The target is the regulatory protein RecX from Geminicoccus.

Target sequence: MSDPATDPDEAKLVRELFTAGLRYLARISASRASVRRVLLRKLMKLRPPEPDALPGEIDERPVDAAIERLAELGYVDDAAFARGRQRSLVGRGVSRLGIRHRMARQGVDRETVERAFEAVAEEIEDPEATAAAAFVRKRRLGWRRPEEARAEHHRADLARLMRQGFPADVARQALDGPPEPDEDG

Starting minibinder sequence: MKKKEDRKEYKKSKEFRQQLKIYVAYYEASGGDEKAKKEVLRSARAYLKLLGGEDKEFRKEVESIIKKIEK

Co-folded model of the target and the binder:
């Protein structure tokens, strides 16, 4: 079996994949799974499969080697990706449940997602409440409505927040609004 | 006071610092490729335009990187 450390052609291939991974990661924060997809496409260009090759006969070890090297050097890190992504999604009004769904689709394992929730909770006081408040603000629900319209829409507003995955108590508090600080200070 | 904007700008500076490190690594891994050089310089110059002067240390770091890569 070819070993990238002792085979010059395999070592060159791994270096080209590593460089492509750096280029991708320089443009966008990404999970290992996303980088893997990019590097697989690059591999197919650098080493086109034989026309009669069966699916699954593609040797993906050079991609795995490149990814492990990127990870060892700290350029791809699912824990850091998850923390940054969750901070952004919380600020954009996405519930914990919605975050779980999105991160699973990005190939981040559940353990990493849950650890990131813990880390974000140390940086953001009550992230779920923060996200619900952001959702209410952007969608102009609850307290963002004219006072005379709030009671009429309360049940529908609450249902909308709960459909997005927010717990009922969190949703109710978000609709009531925060204590408003002065704009000047 | 610009507390909220300062935090937003600081977070962007931190993200840009990581991205710039990766761009520099890309340039070095490419063996000094001219296309990679252009991408690093474009990115670094964009960061200088986005920095409001709040992170003078990072601004100096970006300027040093540009000088080093331009030779």
């Amino acid at each position: 079996m070819s070993d990238p450390a002792t085979d010059p052609d395999e070592a060159k291939l791994v270096r080209e994949l590593f460089t492509a991974g750096l280029r991708y990661l320089a443009r966008i924060s990404a999970s290992r799974a996303s980088v893997r997809r990019v590097l697989l496409r690059k591999l197919m260009k650098l080493r086109p499969p034989e026309p009669d090759a069966l699916p699954g006969e593609i040797d993906e070890r050079p991609v795995d080697a490149a990814i492990e090297r990127l990870a060892e050097l700290g350029y791809v890190d699912d824990a850091a990706f998850a923390r940054g992504r969750q901070r952004s999604l919380v600020g954009r009004g996405v519930s914990r449940l919605g975050i779980r769904h999105r991160m699973a689709r990005q190939g981040v394992d559940r353990e990493t997602v849950e650890r990131a929730f813990e880390a974000v909770a140390e940086e953001i006081e009550d992230p779920e409440a923060t996200a619900a408040a952001a959702f209410v603000r952007k969608r102009r629900l609850g307290w963002r409505r004219p006072e005379e319209a709030r009671a009429e829409h309360h049940r529908a507003d609450l249902a909308r927040l709960m459909r997005q995955g927010f717990p009922a108590d969190v949703a109710r508090q978000a609709l009531d609004g925060p204590p408003e600080p002065d704009e000047d200070g | 006071m610009k507390k909220k904007e300062d935090r937003k700008e600081y977070k962007k500076s931190k993200e840009f610092r990581q991205q710039l490190k990766i761009y520099v690594a890309y340039y070095e891994a490419s063996g000094g490729d001219e296309k990679a050089k252009k991408e690093v310089l474009r990115s670094a110059r964009a960061y200088l335009k986005l920095l409001g002067g709040e992170d003078k240390e990072f601004r100096k770091e970006v300027e040093s990187i540009i000088k080093k890569i331009e030779k």

The structures and binding effects described here are a computer model's presumably reasonable guesses, and none has been measured.

What does p.Ile22Ala + p.Ala25Gly do to the binder? In its first helix, Ile22 rests against target Leu22, Leu25, Ala26 and Tyr75, and Ala25 against target Leu22 and Tyr75. The pair is predicted to be very harmful, leaving no reliable bound structure. Both mutations remove nonpolar surface from a hydrophobic patch, and glycine may also loosen the helix.

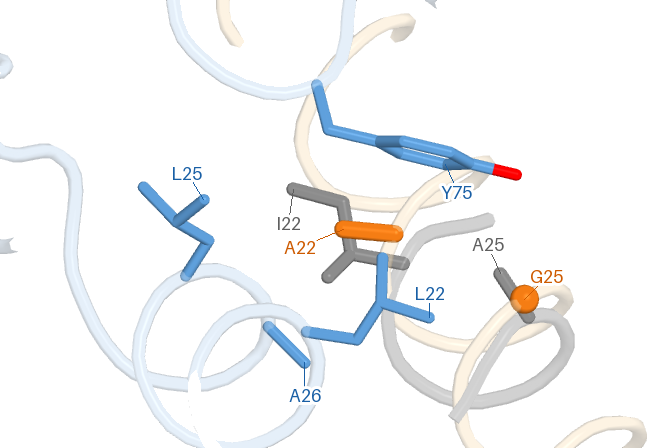
The p.Ile22Ala + p.Ala25Gly sites beside target Leu22, Leu25, Ala26 and Tyr75, with old side chains gray, new ones orange and target residues blue. Here and below, any dashes link polar atoms that lie close in one sampled model; the description keeps to bonds found in a majority of the models.

How does p.Ile22Lys + p.Lys35Leu fare? Binder Ile22 occupies that patch, while Lys35, in the second helix, lies near the similarly charged target Arg23. Predicted affinity is far lower, and the binder's position becomes uncertain. Burying a charge at position 22 probably costs more than relieving the repulsion could repay.

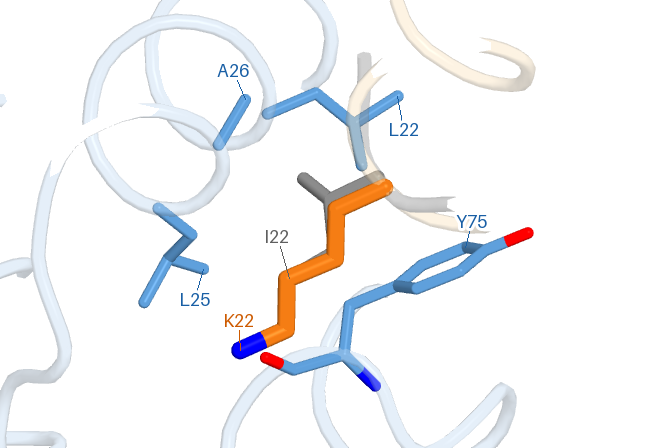
The p.Ile22Lys site with target Leu22, Leu25, Ala26 and Tyr75.

What follows from p.Ser30Ile + p.Glu39Gln? Binder Ser30, in the first helix, grazes target Thr19, and Glu39, in the second, forms a salt bridge with target Arg23. The design ranks far lower and has no dependable docking. Neutral glutamine cannot keep the salt bridge, and isoleucine may crowd Thr19, so either could be responsible.

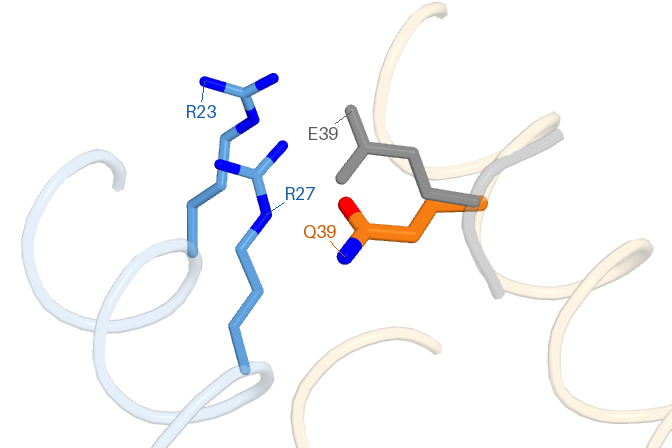
The p.Glu39Gln site, laid onto the parent's pose, with target Arg23 and Arg27.

Does p.Tyr23Val + p.Ala25Met help or hurt? Binder Tyr23 leans on target Ala26, and Ala25 fits against target Leu22 and Tyr75. The mutations are expected to hurt badly, and no convincing complex emerges. Methionine may be too long for the space alanine fills, though losing the tyrosine could also matter.

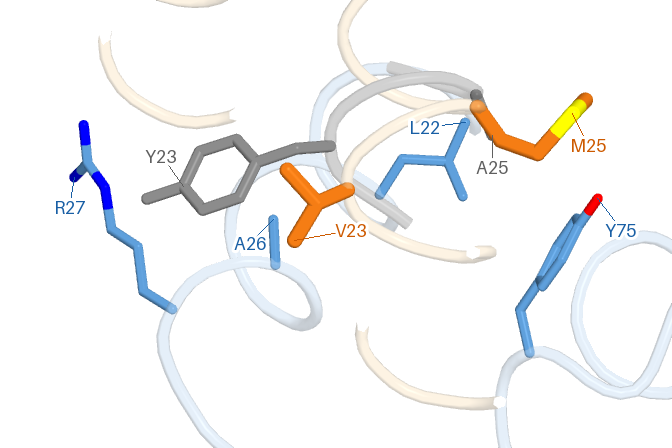
The p.Tyr23Val + p.Ala25Met sites with target Leu22, Ala26, Arg27 and Tyr75.

What about p.Gln18Asn + p.Ser30His? These first-helix binder residues only brush target Gly74 and Thr19, respectively. The pair is predicted to be strongly deleterious, with no settled binding mode. Such light contacts hardly explain it, although histidine may be too bulky and asparagine suits a helix less well than glutamine.

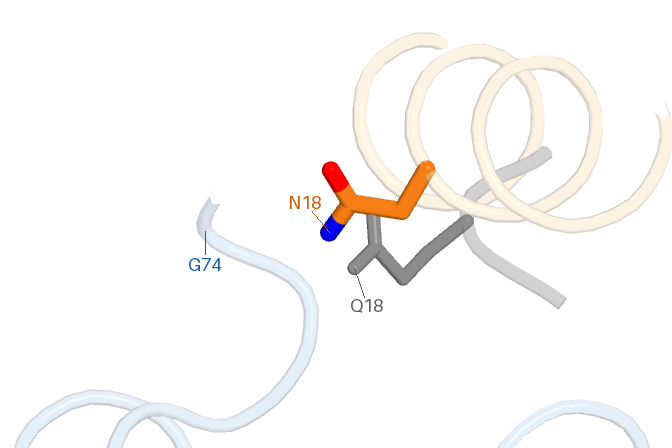
The p.Gln18Asn site with target Gly74.

Where does p.Tyr23Asp + p.Ala25Val rank? Again, binder Tyr23 meets target Ala26, and Ala25 meets target Leu22 and Tyr75. It ranks far below the parent and cannot be placed reliably. Glycine, methionine and valine at position 25 have all accompanied large losses, suggesting a close fit for alanine, though none was tried alone.

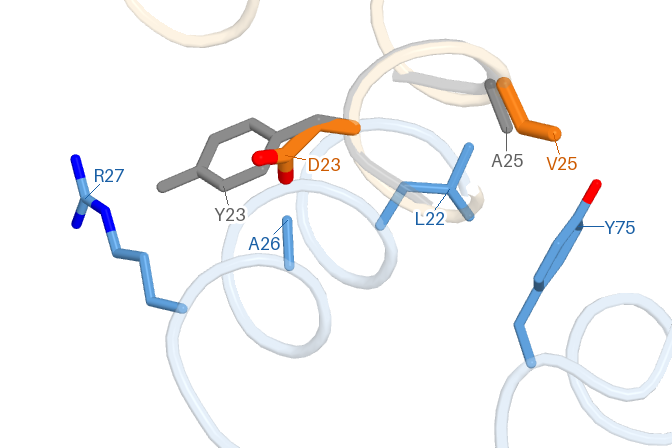
The p.Tyr23Asp + p.Ala25Val sites, laid onto the parent's pose, with target Leu22, Ala26, Arg27 and Tyr75.

What is the effect of p.Lys11Asn + p.Asp33Ser? Neither Lys11, in the binder's first helix, nor Asp33, in a loop, touches the target consistently. The pair is predicted to be beneficial, and this design becomes the parent. Asn11 just reaches target Glu123, while Ser33 makes no lasting contact. That does little to explain the gain, and neither mutation can be credited alone.

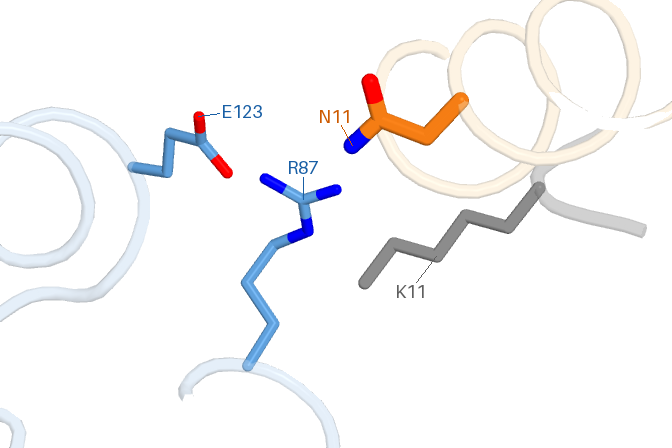
The p.Lys11Asn site with target Arg87 and Glu123.

How does the binder respond to p.Ile22Tyr + p.Glu39Trp? Its Ile22 sits in the hydrophobic patch, and its Glu39 pairs with target Arg23. Predicted affinity is much lower, with no trustworthy arrangement of the chains. Tyrosine may overfill the patch, while tryptophan gives up the charge that complements arginine.

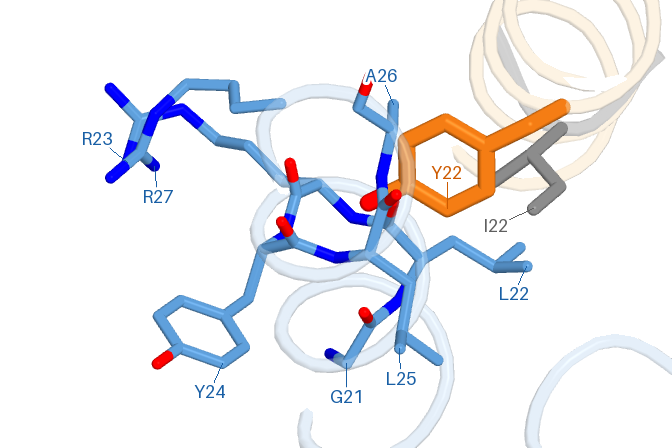
The p.Ile22Tyr site, laid onto the parent's pose, with target residues Gly21 through Arg27.

What comes of p.Tyr23Glu + p.Lys35Glu? Binder Tyr23 contacts target Ala26, and Lys35 faces the positive charge of target Arg23. The combination is predicted to be neutral, so the parent stays. Glu23 still touches Ala26, and Glu35 forms salt bridges with target Arg23 and Arg27. Binder Lys4 also gains a hydrogen bond to the backbone of target Ala121 and contact with Glu122. However, binder Ile22 loses target Leu22, and binder Glu39 loses its bridge to Arg23, so gains and losses may cancel. Position 23 apparently can do without a ring, which casts more suspicion on the earlier Ala25 mutations.

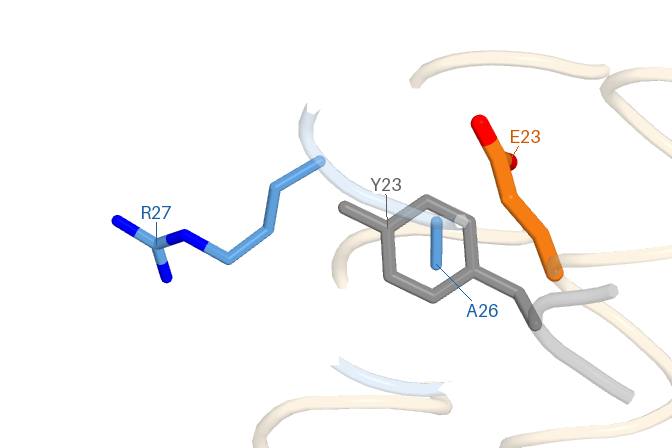
The p.Tyr23Glu site with target Ala26 and Arg27.

What happens with p.Gln19His + p.Ser30Tyr? Binder Gln19, in the first helix, hydrogen-bonds to the backbone of target Ala26, and Ser30 skims target Thr19. The design is expected to bind far more weakly, and its placement is unresolved. Histidine may miss the hydrogen bond. Every larger residue tried at position 30 has also accompanied a large loss, hinting at limited room.

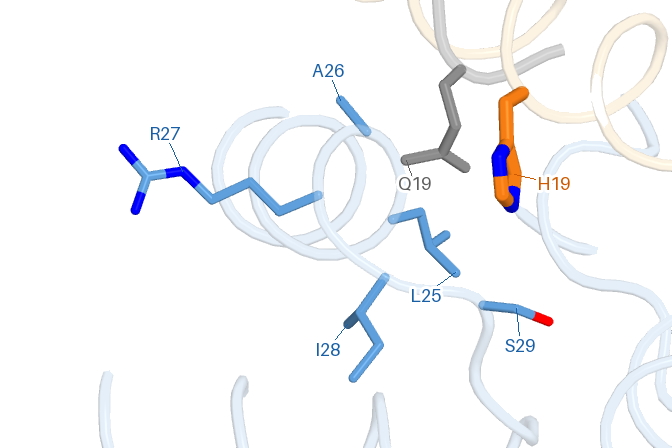
The p.Gln19His site with target Leu25, Ala26, Arg27, Ile28 and Ser29.

How does p.Glu15Lys + p.Val40Thr compare with the parent? Binder Glu15, in the first helix, lightly touches target Arg87, while Val40, in the second, has no regular target contact. The design ranks higher and becomes the parent. Neither new residue holds a contact, but binder Ala29 now rests against target Phe18, as it did at the start. A subtle shift in seating could be involved, though the contacts do not show which mutation matters.

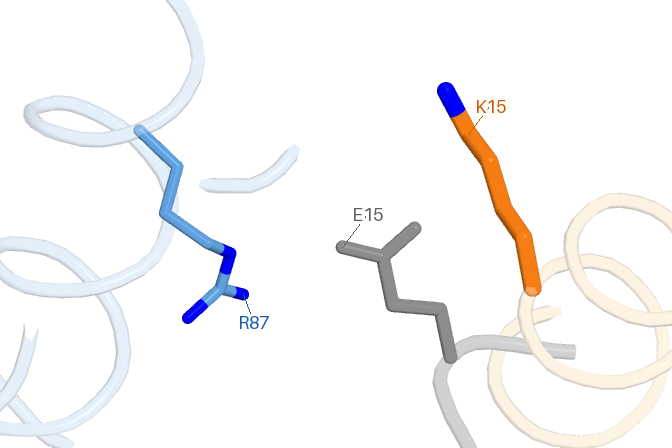
The p.Glu15Lys site with target Arg87.

What does p.Lys12Leu + p.Ile22Ala bring? Binder Lys12, in the first helix, makes no sustained target contact, whereas Ile22 spans the hydrophobic patch. The pair is predicted to be harmful. Leu12 stays off the target, and Ala22 keeps target Ala26 and Tyr75 but loses Leu22 and Leu25. Alanine is probably too short to fill the space.

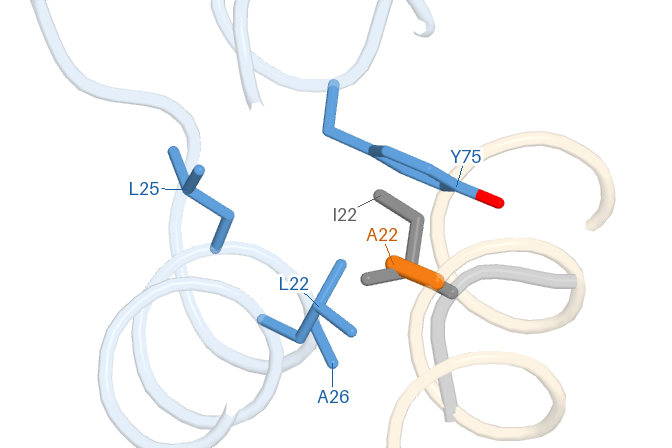
The p.Ile22Ala site with target Leu22, Leu25, Ala26 and Tyr75.

And p.Lys4Gln + p.Ile22Ala? Lys4, near the start of the binder's first helix, has no steady partner in the parent, while Ile22 covers the same patch. Predicted affinity is lower. Gln4 finds no partner, Ala22 again loses both target leucines, and binder Ala29 loses target Phe18. Similar losses with different accompanying mutations point to p.Ile22Ala as the likely cause.

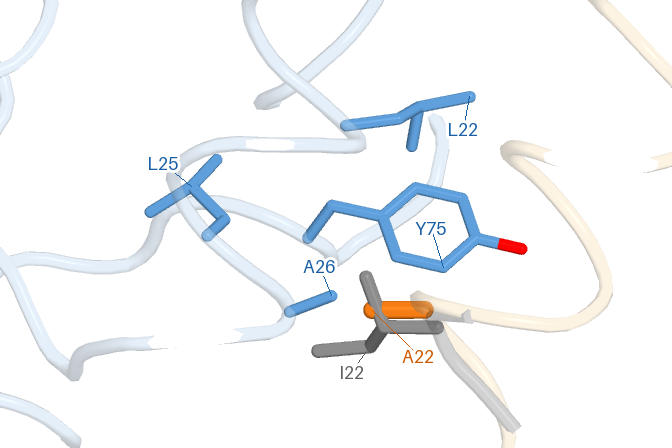
The p.Ile22Ala site in this design, with target Leu22, Leu25, Ala26 and Tyr75.

What results from p.Arg7Ile + p.Lys12Leu? Both residues lie in the binder's first helix, without persistent target contacts. The mutations are predicted to be harmless but bring no gain, and the parent is kept. Neither replacement engages the target, which probably explains the tolerance and further suggests that Leu12 was not behind the earlier loss.

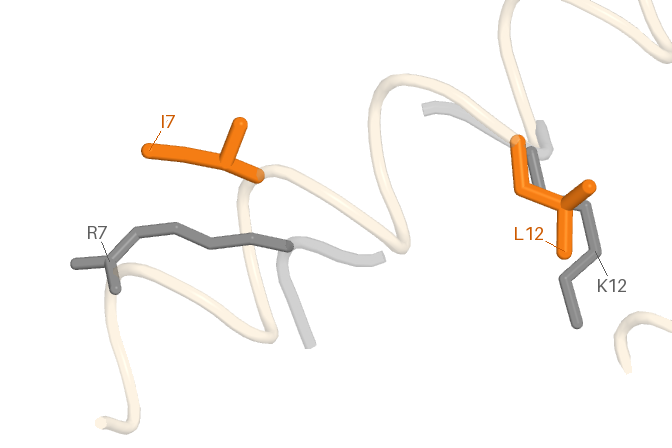
The p.Arg7Ile + p.Lys12Leu sites, with the parent laid onto the new pose and no target residue near enough to draw.

How does p.Gln19Leu + p.Ile22Phe turn out? In this parent, binder Gln19 brushes target Ala26 and Arg27, and Ile22 nestles into the hydrophobic patch. The pair is predicted to be highly deleterious, yielding no credible complex. As with tyrosine, a rigid ring may fit position 22 poorly despite being hydrophobic, though losing polar Gln19 could contribute.

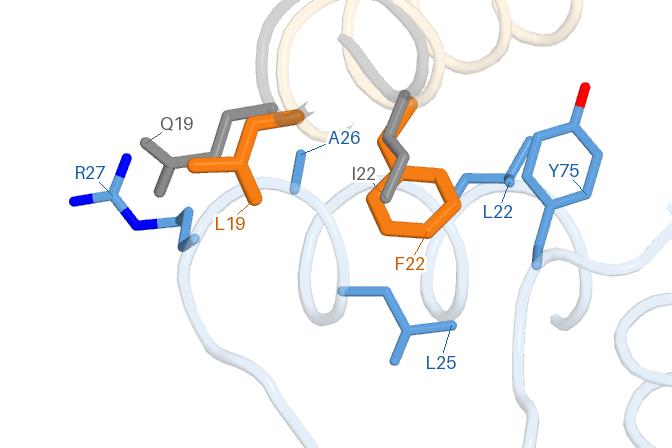
The p.Gln19Leu + p.Ile22Phe sites with target Leu22, Leu25, Ala26, Arg27 and Tyr75.

The best design overall carries p.Lys11Asn + p.Glu15Lys + p.Asp33Ser + p.Val40Thr. It ranks far higher than the start, and its interface is predicted with confidence.

Final sequence: MKKKEDRKEYNKSKKFRQQLKIYVAYYEASGGSEKAKKETLRSARAYLKLLGGEDKEFRKEVESIIKKIEK

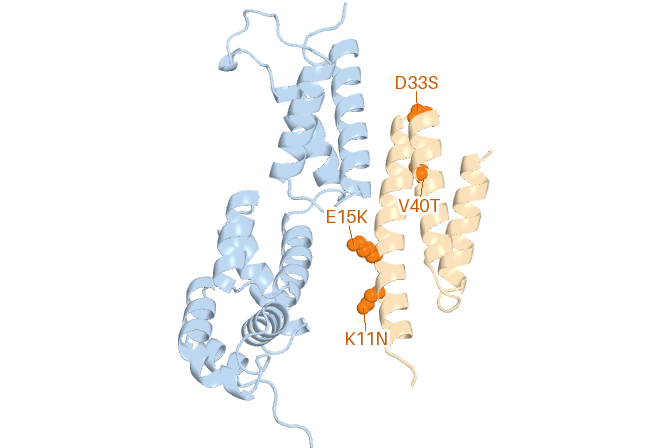
The final complex, with the target pale blue, the binder pale orange and the mutated side chains as orange spheres.

For this target, the predictions favor a closely fitted hydrophobic face on the binder's first helix. Position 22 suits a branched aliphatic side chain such as isoleucine, reaching target Leu22, Leu25, Ala26 and Tyr75, and position 25 suits alanine. Binder Tyr26 lies across target Thr19, Leu22 and Arg23, while Ala29 meets target Phe18 and Thr19 and hydrogen-bonds to Thr19 through its backbone. Neither was mutated, so their importance is inferred from contacts alone. In the second helix, an acidic residue at position 39 complements target Arg23 and Arg27, whereas adding acids at 23 and 35 together brings no predicted gain.

The predictions argue against shrinking position 22 or giving it a charge or a ring. More tentatively, since mutations came in pairs, they disfavor resizing Ala25, enlarging Ser30, replacing Gln18 or Gln19, and removing the charge of Glu39. The favored designs keep this central interface and vary residues at or beyond its edge, for reasons the contacts leave largely unexplained.